Designing an antibody Fv against a DUF6678 family protein from Sphingomonadaceae

Target sequence: MVDLNNELEKARRAVRRDYAGSLMSSTKWRETLTILGAMEPTIRRVAVKFVDANAPQQMQLPWLSTPHDFADSLEVGPFPLLSIEWMEIPSLVRFPRPNNVPAEDYIQDVTAIRAALERLGKKLPLENTPTGLKIMGHIAAYNQPTDN

Starting Fv, with heavy chain (HC) and light chain (LC) each numbered sequentially: VH: EVQLQQSGPELVQPGASVKISCKTSGYTFSINVIHWVKQSHGKSLEWIGGISPRSGRTSYKQSFKDKATLTVDKSSSTAYMELNSLTSEDSAVYYCATKNGQYWGQGTLVTVSA VL: DILLTQSPAILSVSPGERVSFSCRASQSIYSYLHWFQQRINGSPRLLIEYATKLASGIPSRFSGSGSGTDFTLTINSVESEDIADYYCQQRYNLPFTFGSGTKLEIK

Predicted complex (target, then binder):
């Protein structure tokens, strides 16, 4: 568990440094992921932008884990819920296949997903985008785009 | 020190199954996803799938979905890959590896005799 | 599946020379690209993670650059122990995929 505590502290520092405020608590994220994980048809892909990353990561829907403030994933392993800057559920997922096999197109019904999330009765920071439904974790601070 | 020790080489007949083990030590088994990789003779590496030791959840490349089965035994810190219905196309070295490929097993040679 | 194209298939250089390995992705993978070395009869060894980060225990003569679709691994001054095959891997999206590799030979 020591390594997980380090990841949590790293995420807390990044949030304090780079963001103006939080829109999602761990409780809201846990409720959100529980609903998303129970959806039919299954949500097969999301994009997650982490607070200290330069770009979103494509992944399968994360699942709730221990410690309580963590989700788990196959792509990046466990991560703190507060490290989610935003998550987007794309309305169309294309699974390309090799050797001239046609791509598999998978529809994720973002209208139905939004409705399911709204049934929580809480104001969630949801944003429709041209490509899907976005859930905002933090409010970006004004920053210059490049630092090294 | 982190170590991934795989089971020894296998010589099998077509149609058989094999189960390759990957025993881990020197790190917390329950945190790190274990990935499996195939390398056919003289060819590139091919990702087979991964397994989360904590949850047992798996993901497979589509071409291996009906070929490989990934499991874990937390009590022995061991991951397993079973390959079924073996053909000569399955002859390869198989590796287990941790997240991002930081640590690799030594490889297990599987030879399917014609 | 995201295709990674490595070129050339074989690099042949003299000791002390600078050498660069190319990896090109079929779509943007941002910086989610890793480089591996595999010596004869050896397991793959992580050299560079996230396109530019030198892995623990790797000599500083190795470096990585690039983002998006075009990536480069560089050995600043080649040594005889660097005789190996070199692979790129993307971990941006499942399934994870590897390039076909580049063999480094020393003249």

Every structure and every verdict on binding here is a prediction from a computed interface, not a measurement.

Mutant 1. The swaps are HC I31T and HC R54Y, and predicted affinity falls. In the starting design, HC Ile31 in CDR-H1 rests against target Leu4, while HC Arg54 in CDR-H2 hydrogen-bonds to target Thr66. Threonine offers less nonpolar surface, and tyrosine lacks arginine's flexible reach. The mutant cannot be placed reliably on the target, and neither swap can be singled out.

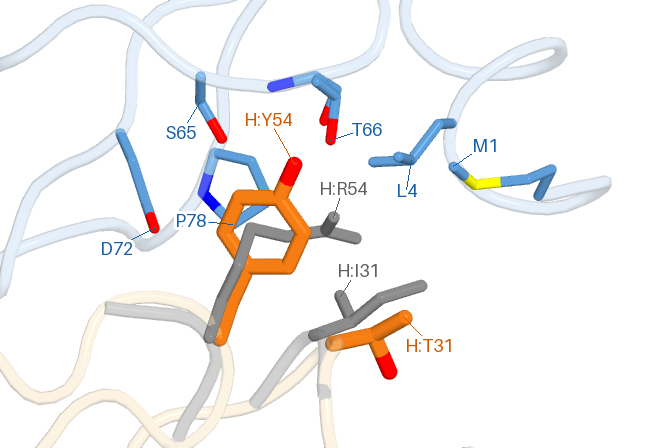
HC I31T and R54Y, overlaid on the earlier pose near target Leu4 and Thr66, with old side chains gray, new ones orange and target residues blue. These views use one predicted model apiece and draw its polar contacts as dashes; the description keeps to bonds found in a majority of the models.

Mutant 2. With HC I51Y and HC S52V, both in CDR-H2, predicted affinity falls sharply. HC Ile51 only grazes target Leu74, but HC Ser52 lies against target Trp63 and hydrogen-bonds to target Asp72. Valine has no hydroxyl to keep that bond, and tyrosine adds bulk next door. Either could matter, and no dependable pose emerges. The starting design remains the incumbent, the best so far.

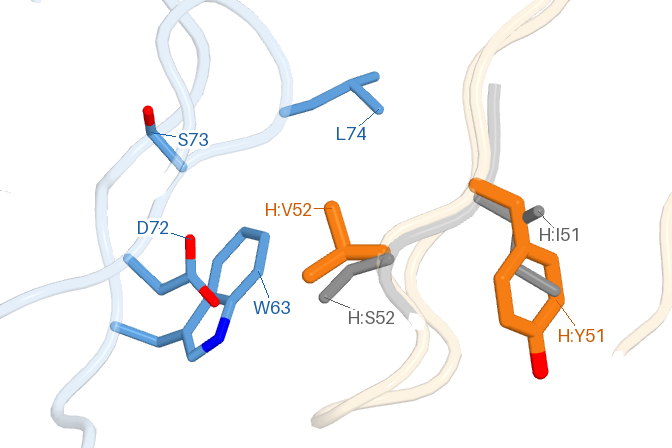
HC I51Y and S52V beside target Trp63, Asp72 and Leu74.

Mutant 3. HC R57V brings a steep fall in predicted affinity. In the incumbent, HC Arg57 of CDR-H2 lies against target Trp63, and arginine's long chain and flat, charged tip suit an aromatic ring. Valine is probably too short to take over, although the mutant's pose is too uncertain to confirm this.

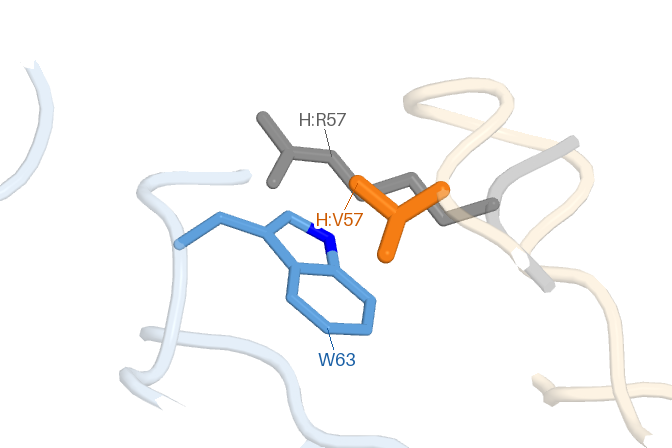
HC R57V next to target Trp63.

Mutant 4. LC S31D makes predicted affinity rise sharply. LC Ser31, in CDR-L1, has no lasting contact with the target, whereas aspartate hydrogen-bonds to target Asn54. A carboxylate is a good acceptor for an asparagine amide, so the gain plausibly comes from putting an idle position to work. This mutant becomes the incumbent.

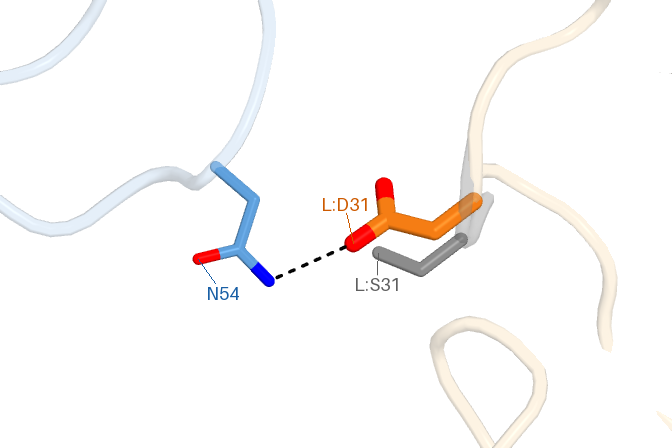
LC S31D and target Asn54.

Mutant 5. Under HC S52N, predicted affinity falls. Asparagine keeps serine's packing on target Trp63 and its hydrogen bond to target Asp72, and even adds a bond to the backbone of target Ser73. The contacts therefore do not explain the loss. Perhaps the site is too snug for anything larger than serine, which would also fit valine in mutant 2.

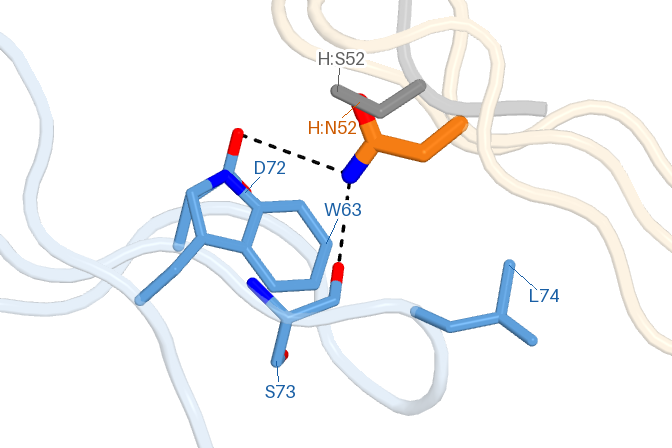
HC S52N among target Trp63, Asp72 and Ser73.

Mutant 6. The swap is HC I31D, and predicted affinity rises. Aspartate leans on target Leu4 as isoleucine did. Nearby, HC Asn32 gains a hydrogen bond to the backbone of target Val2, while HC Ser55 stops packing against target Trp63. A charged residue is no obvious partner for leucine, so the benefit may be indirect, with a smaller, polar side chain letting CDR-H1 settle against the target's N-terminus. HC Asp31 joins LC Asp31 in the incumbent.

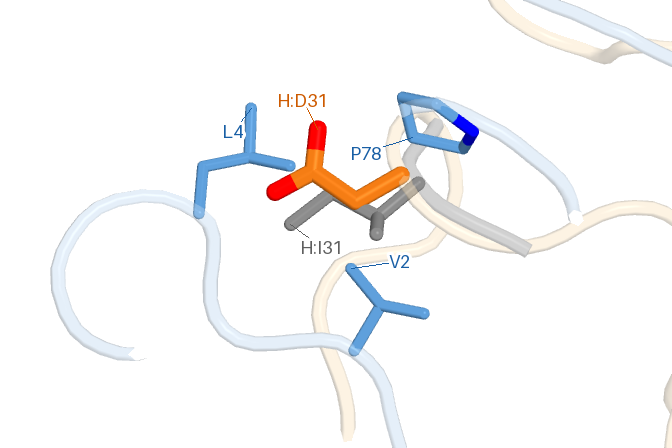
HC I31D near target Val2, Leu4 and Pro78.

Mutant 7. HC R54S sends predicted affinity sharply down. The incumbent's HC Arg54 packs against target Thr66 and hydrogen-bonds to both its side chain and its backbone. Serine gives all this up for a bond to target Asp72, and HC Thr98 loses contact with target Met1. Arginine's reach and multiple donors seem hard to replace, a reading consistent with mutant 1.

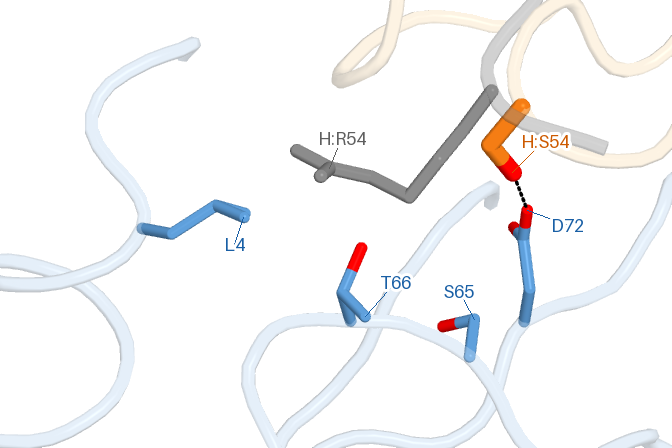
HC R54S with target Ser65, Thr66 and Asp72.

Mutant 8. HC S55R leaves predicted affinity about level. In the incumbent, HC Ser55 of CDR-H2 hydrogen-bonds to target Trp63, and arginine bonds to the backbone of target Leu64 instead. One polar contact replaces another, apparently an even trade, and serine stays.

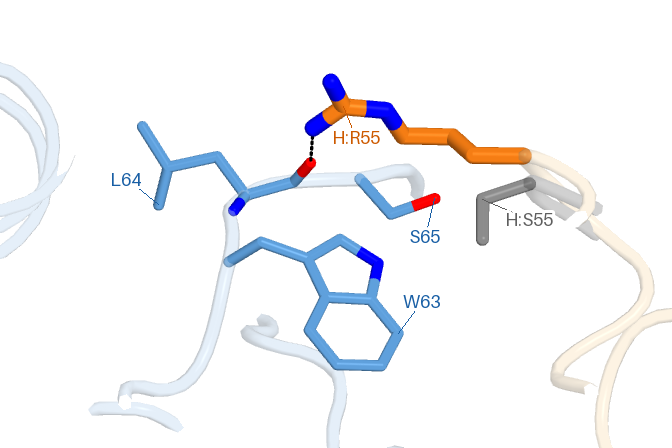
HC S55R alongside target Trp63 and Leu64.

Mutant 9. With HC I51Y alone, predicted affinity holds steady. Tyrosine, like isoleucine, merely brushes target Leu74, but the surrounding contacts shuffle. HC Arg54 gains packing on target Ser65 and drops a bond to target Thr66, and HC Ser55 bonds to target Asp72. HC Asn32 loses its bond to target Val2, and HC Ser52 its packing on target Trp63. The swap is not kept, but its neutrality suggests that HC S52V was the greater liability in mutant 2, albeit on a different background.

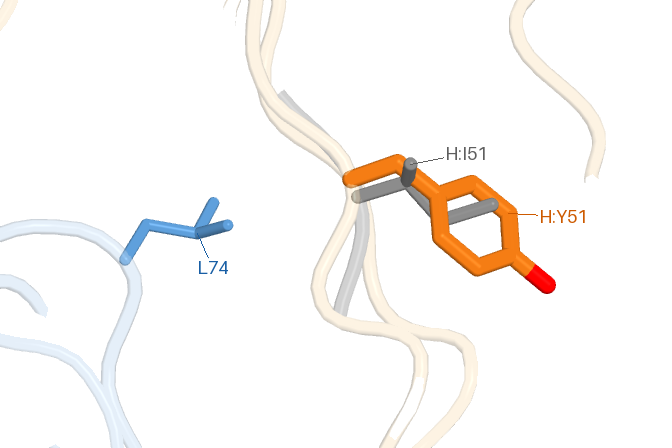
HC I51Y near target Leu74.

Mutant 10. Pairing HC N32D with HC G50M produces a large fall in predicted affinity. HC Asn32 touches target Met1 and hydrogen-bonds to the backbone of target Val2, and aspartate would remove its side-chain donor. HC Gly50, at the start of CDR-H2, sits just within reach of target Leu74, where methionine may not fit. With two swaps and no trustworthy pose, the cause stays open.

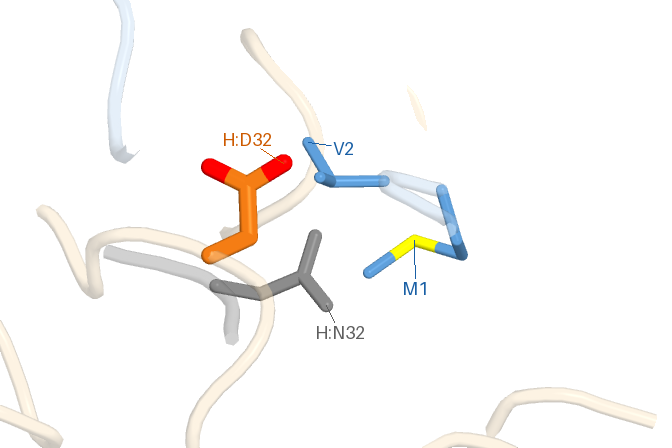
HC N32D, overlaid on the earlier pose beside target Met1 and Val2.

Mutant 11. The swaps are HC D31E and HC G50Y, and predicted affinity falls a long way. Glutamate lengthens the side chain facing target Leu4, while tyrosine puts a ring where glycine skims target Leu74. The mutant finds no reliable pose. This pair and the previous one both add bulk at HC position 50, which hints at crowding, though neither isolates it.

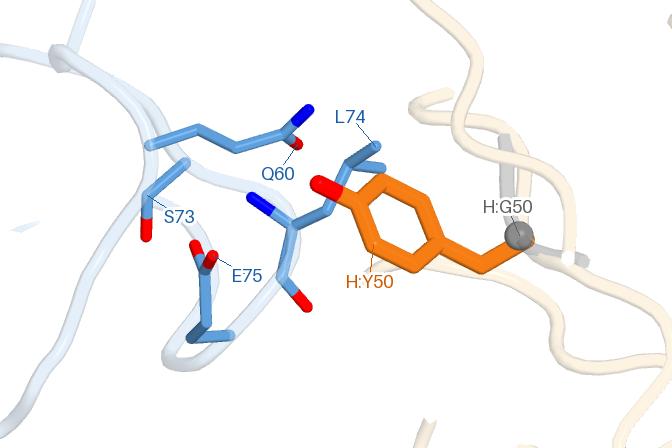
HC G50Y, overlaid on the earlier pose near target Gln60, Leu74 and Glu75.

Mutant 12. For HC S30T with LC N93S, predicted affinity rises. In CDR-H1, HC Ser30 has no stable contact, and threonine just reaches target Pro78. In CDR-L3, LC Asn93 hydrogen-bonds to target Arg45 and packs against target Gln58; serine keeps the packing and bonds to Gln58 instead. Elsewhere, framework residue HC Val2 meets target Met1, and HC Asn32 loses its bond to target Val2. The shorter serine may suit Gln58 better, but the credit cannot be divided. Both swaps enter the incumbent.

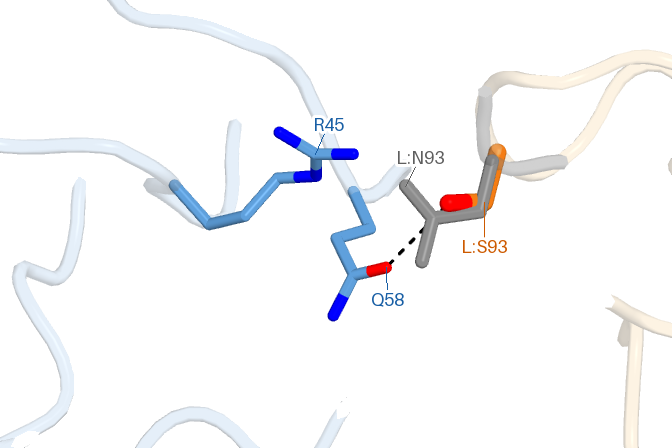
LC N93S with target Arg45 and Gln58.

Mutant 13. After LC L94E, predicted affinity falls. LC Leu94, in CDR-L3, packs against target Glu75 and hydrogen-bonds through its backbone to target Arg45. Glutamate loses these contacts and bonds to target Gln60, but brings its negative charge close to that of Glu75. LC Tyr92 also slips off target Gln57, while HC Ser55 regains packing on target Trp63. Repulsion and lost packing probably outweigh the gains, so leucine stays.

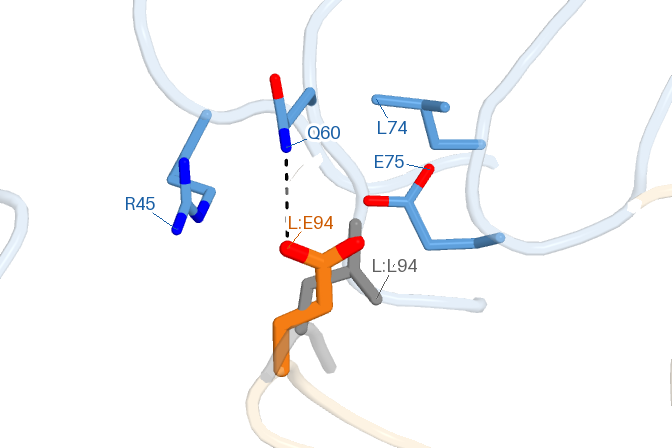
LC L94E among target Arg45, Gln60 and Glu75.

Mutant 14. HC D31S leaves predicted affinity essentially unchanged. Where aspartate packs against target Leu4, serine only skims target Asp3, Leu4 and Pro78, and HC Val2, Tyr27 and Asn32 all leave target Met1. These contacts seem dispensable, and the gain in mutant 6 probably did not depend on negative charge. The incumbent keeps aspartate.

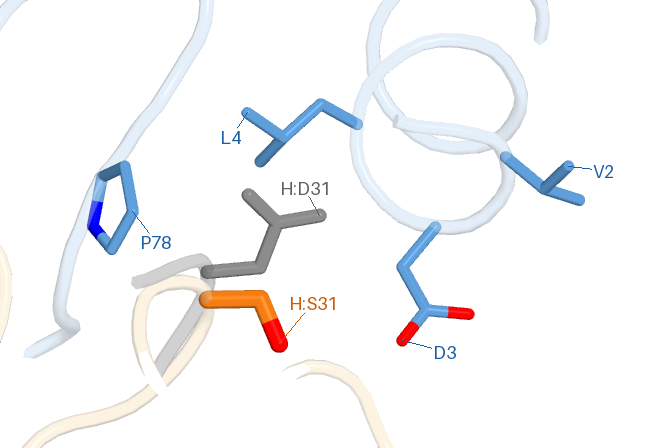
HC D31S near target Asp3, Leu4 and Pro78.

Mutant 15. HC R57W comes with HC T58M, and predicted affinity falls steeply. In CDR-H2, HC Arg57 lies against target Trp63, and HC Thr58 has only a glancing contact with target Leu74. Tryptophan could stack on another ring in principle, but it is rigid and uncharged, and no convincing pose results. Mutant 3 makes the loss of arginine a likely cause, though methionine may contribute.

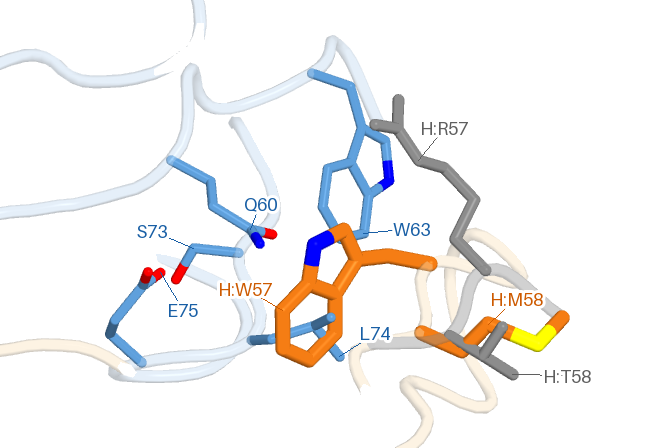
HC R57W and T58M, overlaid on the earlier pose near target Trp63 and Leu74.

The best design overall is mutant 12, which carries HC S30T, HC I31D, LC S31D and LC N93S. Its interface is modelled with confidence, and its predicted affinity is far above that of the start.

Final Fv: VH: EVQLQQSGPELVQPGASVKISCKTSGYTFTDNVIHWVKQSHGKSLEWIGGISPRSGRTSYKQSFKDKATLTVDKSSSTAYMELNSLTSEDSAVYYCATKNGQYWGQGTLVTVSA VL: DILLTQSPAILSVSPGERVSFSCRASQSIYDYLHWFQQRINGSPRLLIEYATKLASGIPSRFSGSGSGTDFTLTINSVESEDIADYYCQQRYSLPFTFGSGTKLEIK

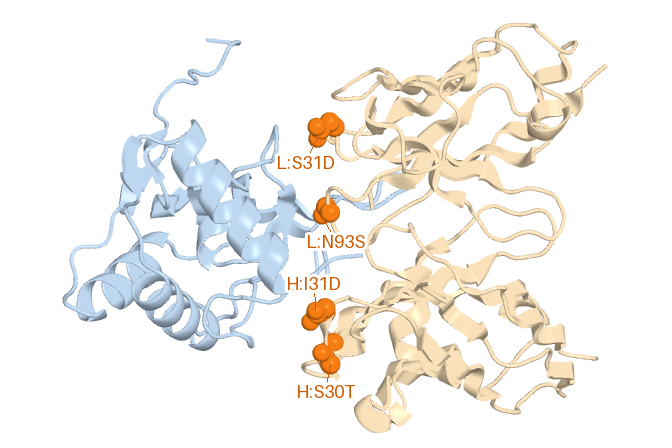
The whole final complex, with the target pale blue, the binder pale orange and side chains that differ from the start as orange spheres.

On the heavy chain, the predictions favor keeping the core of CDR-H2: a small hydroxyl at HC Ser52 for target Asp72, and long, charged side chains at HC Arg54 for target Thr66 and HC Arg57 for target Trp63. HC positions 51 and 55 are more forgiving. At HC position 31, near target Leu4, a short polar residue such as aspartate or serine is preferred.

On the light chain, they favor an acceptor at LC Asp31 for target Asn54, the clearest single gain, and nonpolar LC Leu94 against target Glu75. LC Ser93 at target Gln58 is supported only together with HC Thr30. LC Tyr30, Tyr32 and Tyr92 line target Ala55 to Gln58, and HC Lys99 holds target Val76, but these positions are untested.

The predictions argue against replacing either CDR-H2 arginine, enlarging HC Ser52, placing an acid beside target Glu75 and, more tentatively, adding bulk at HC Gly50. A new hydrogen bond seems most useful when it engages an idle position and leaves the existing fit undisturbed.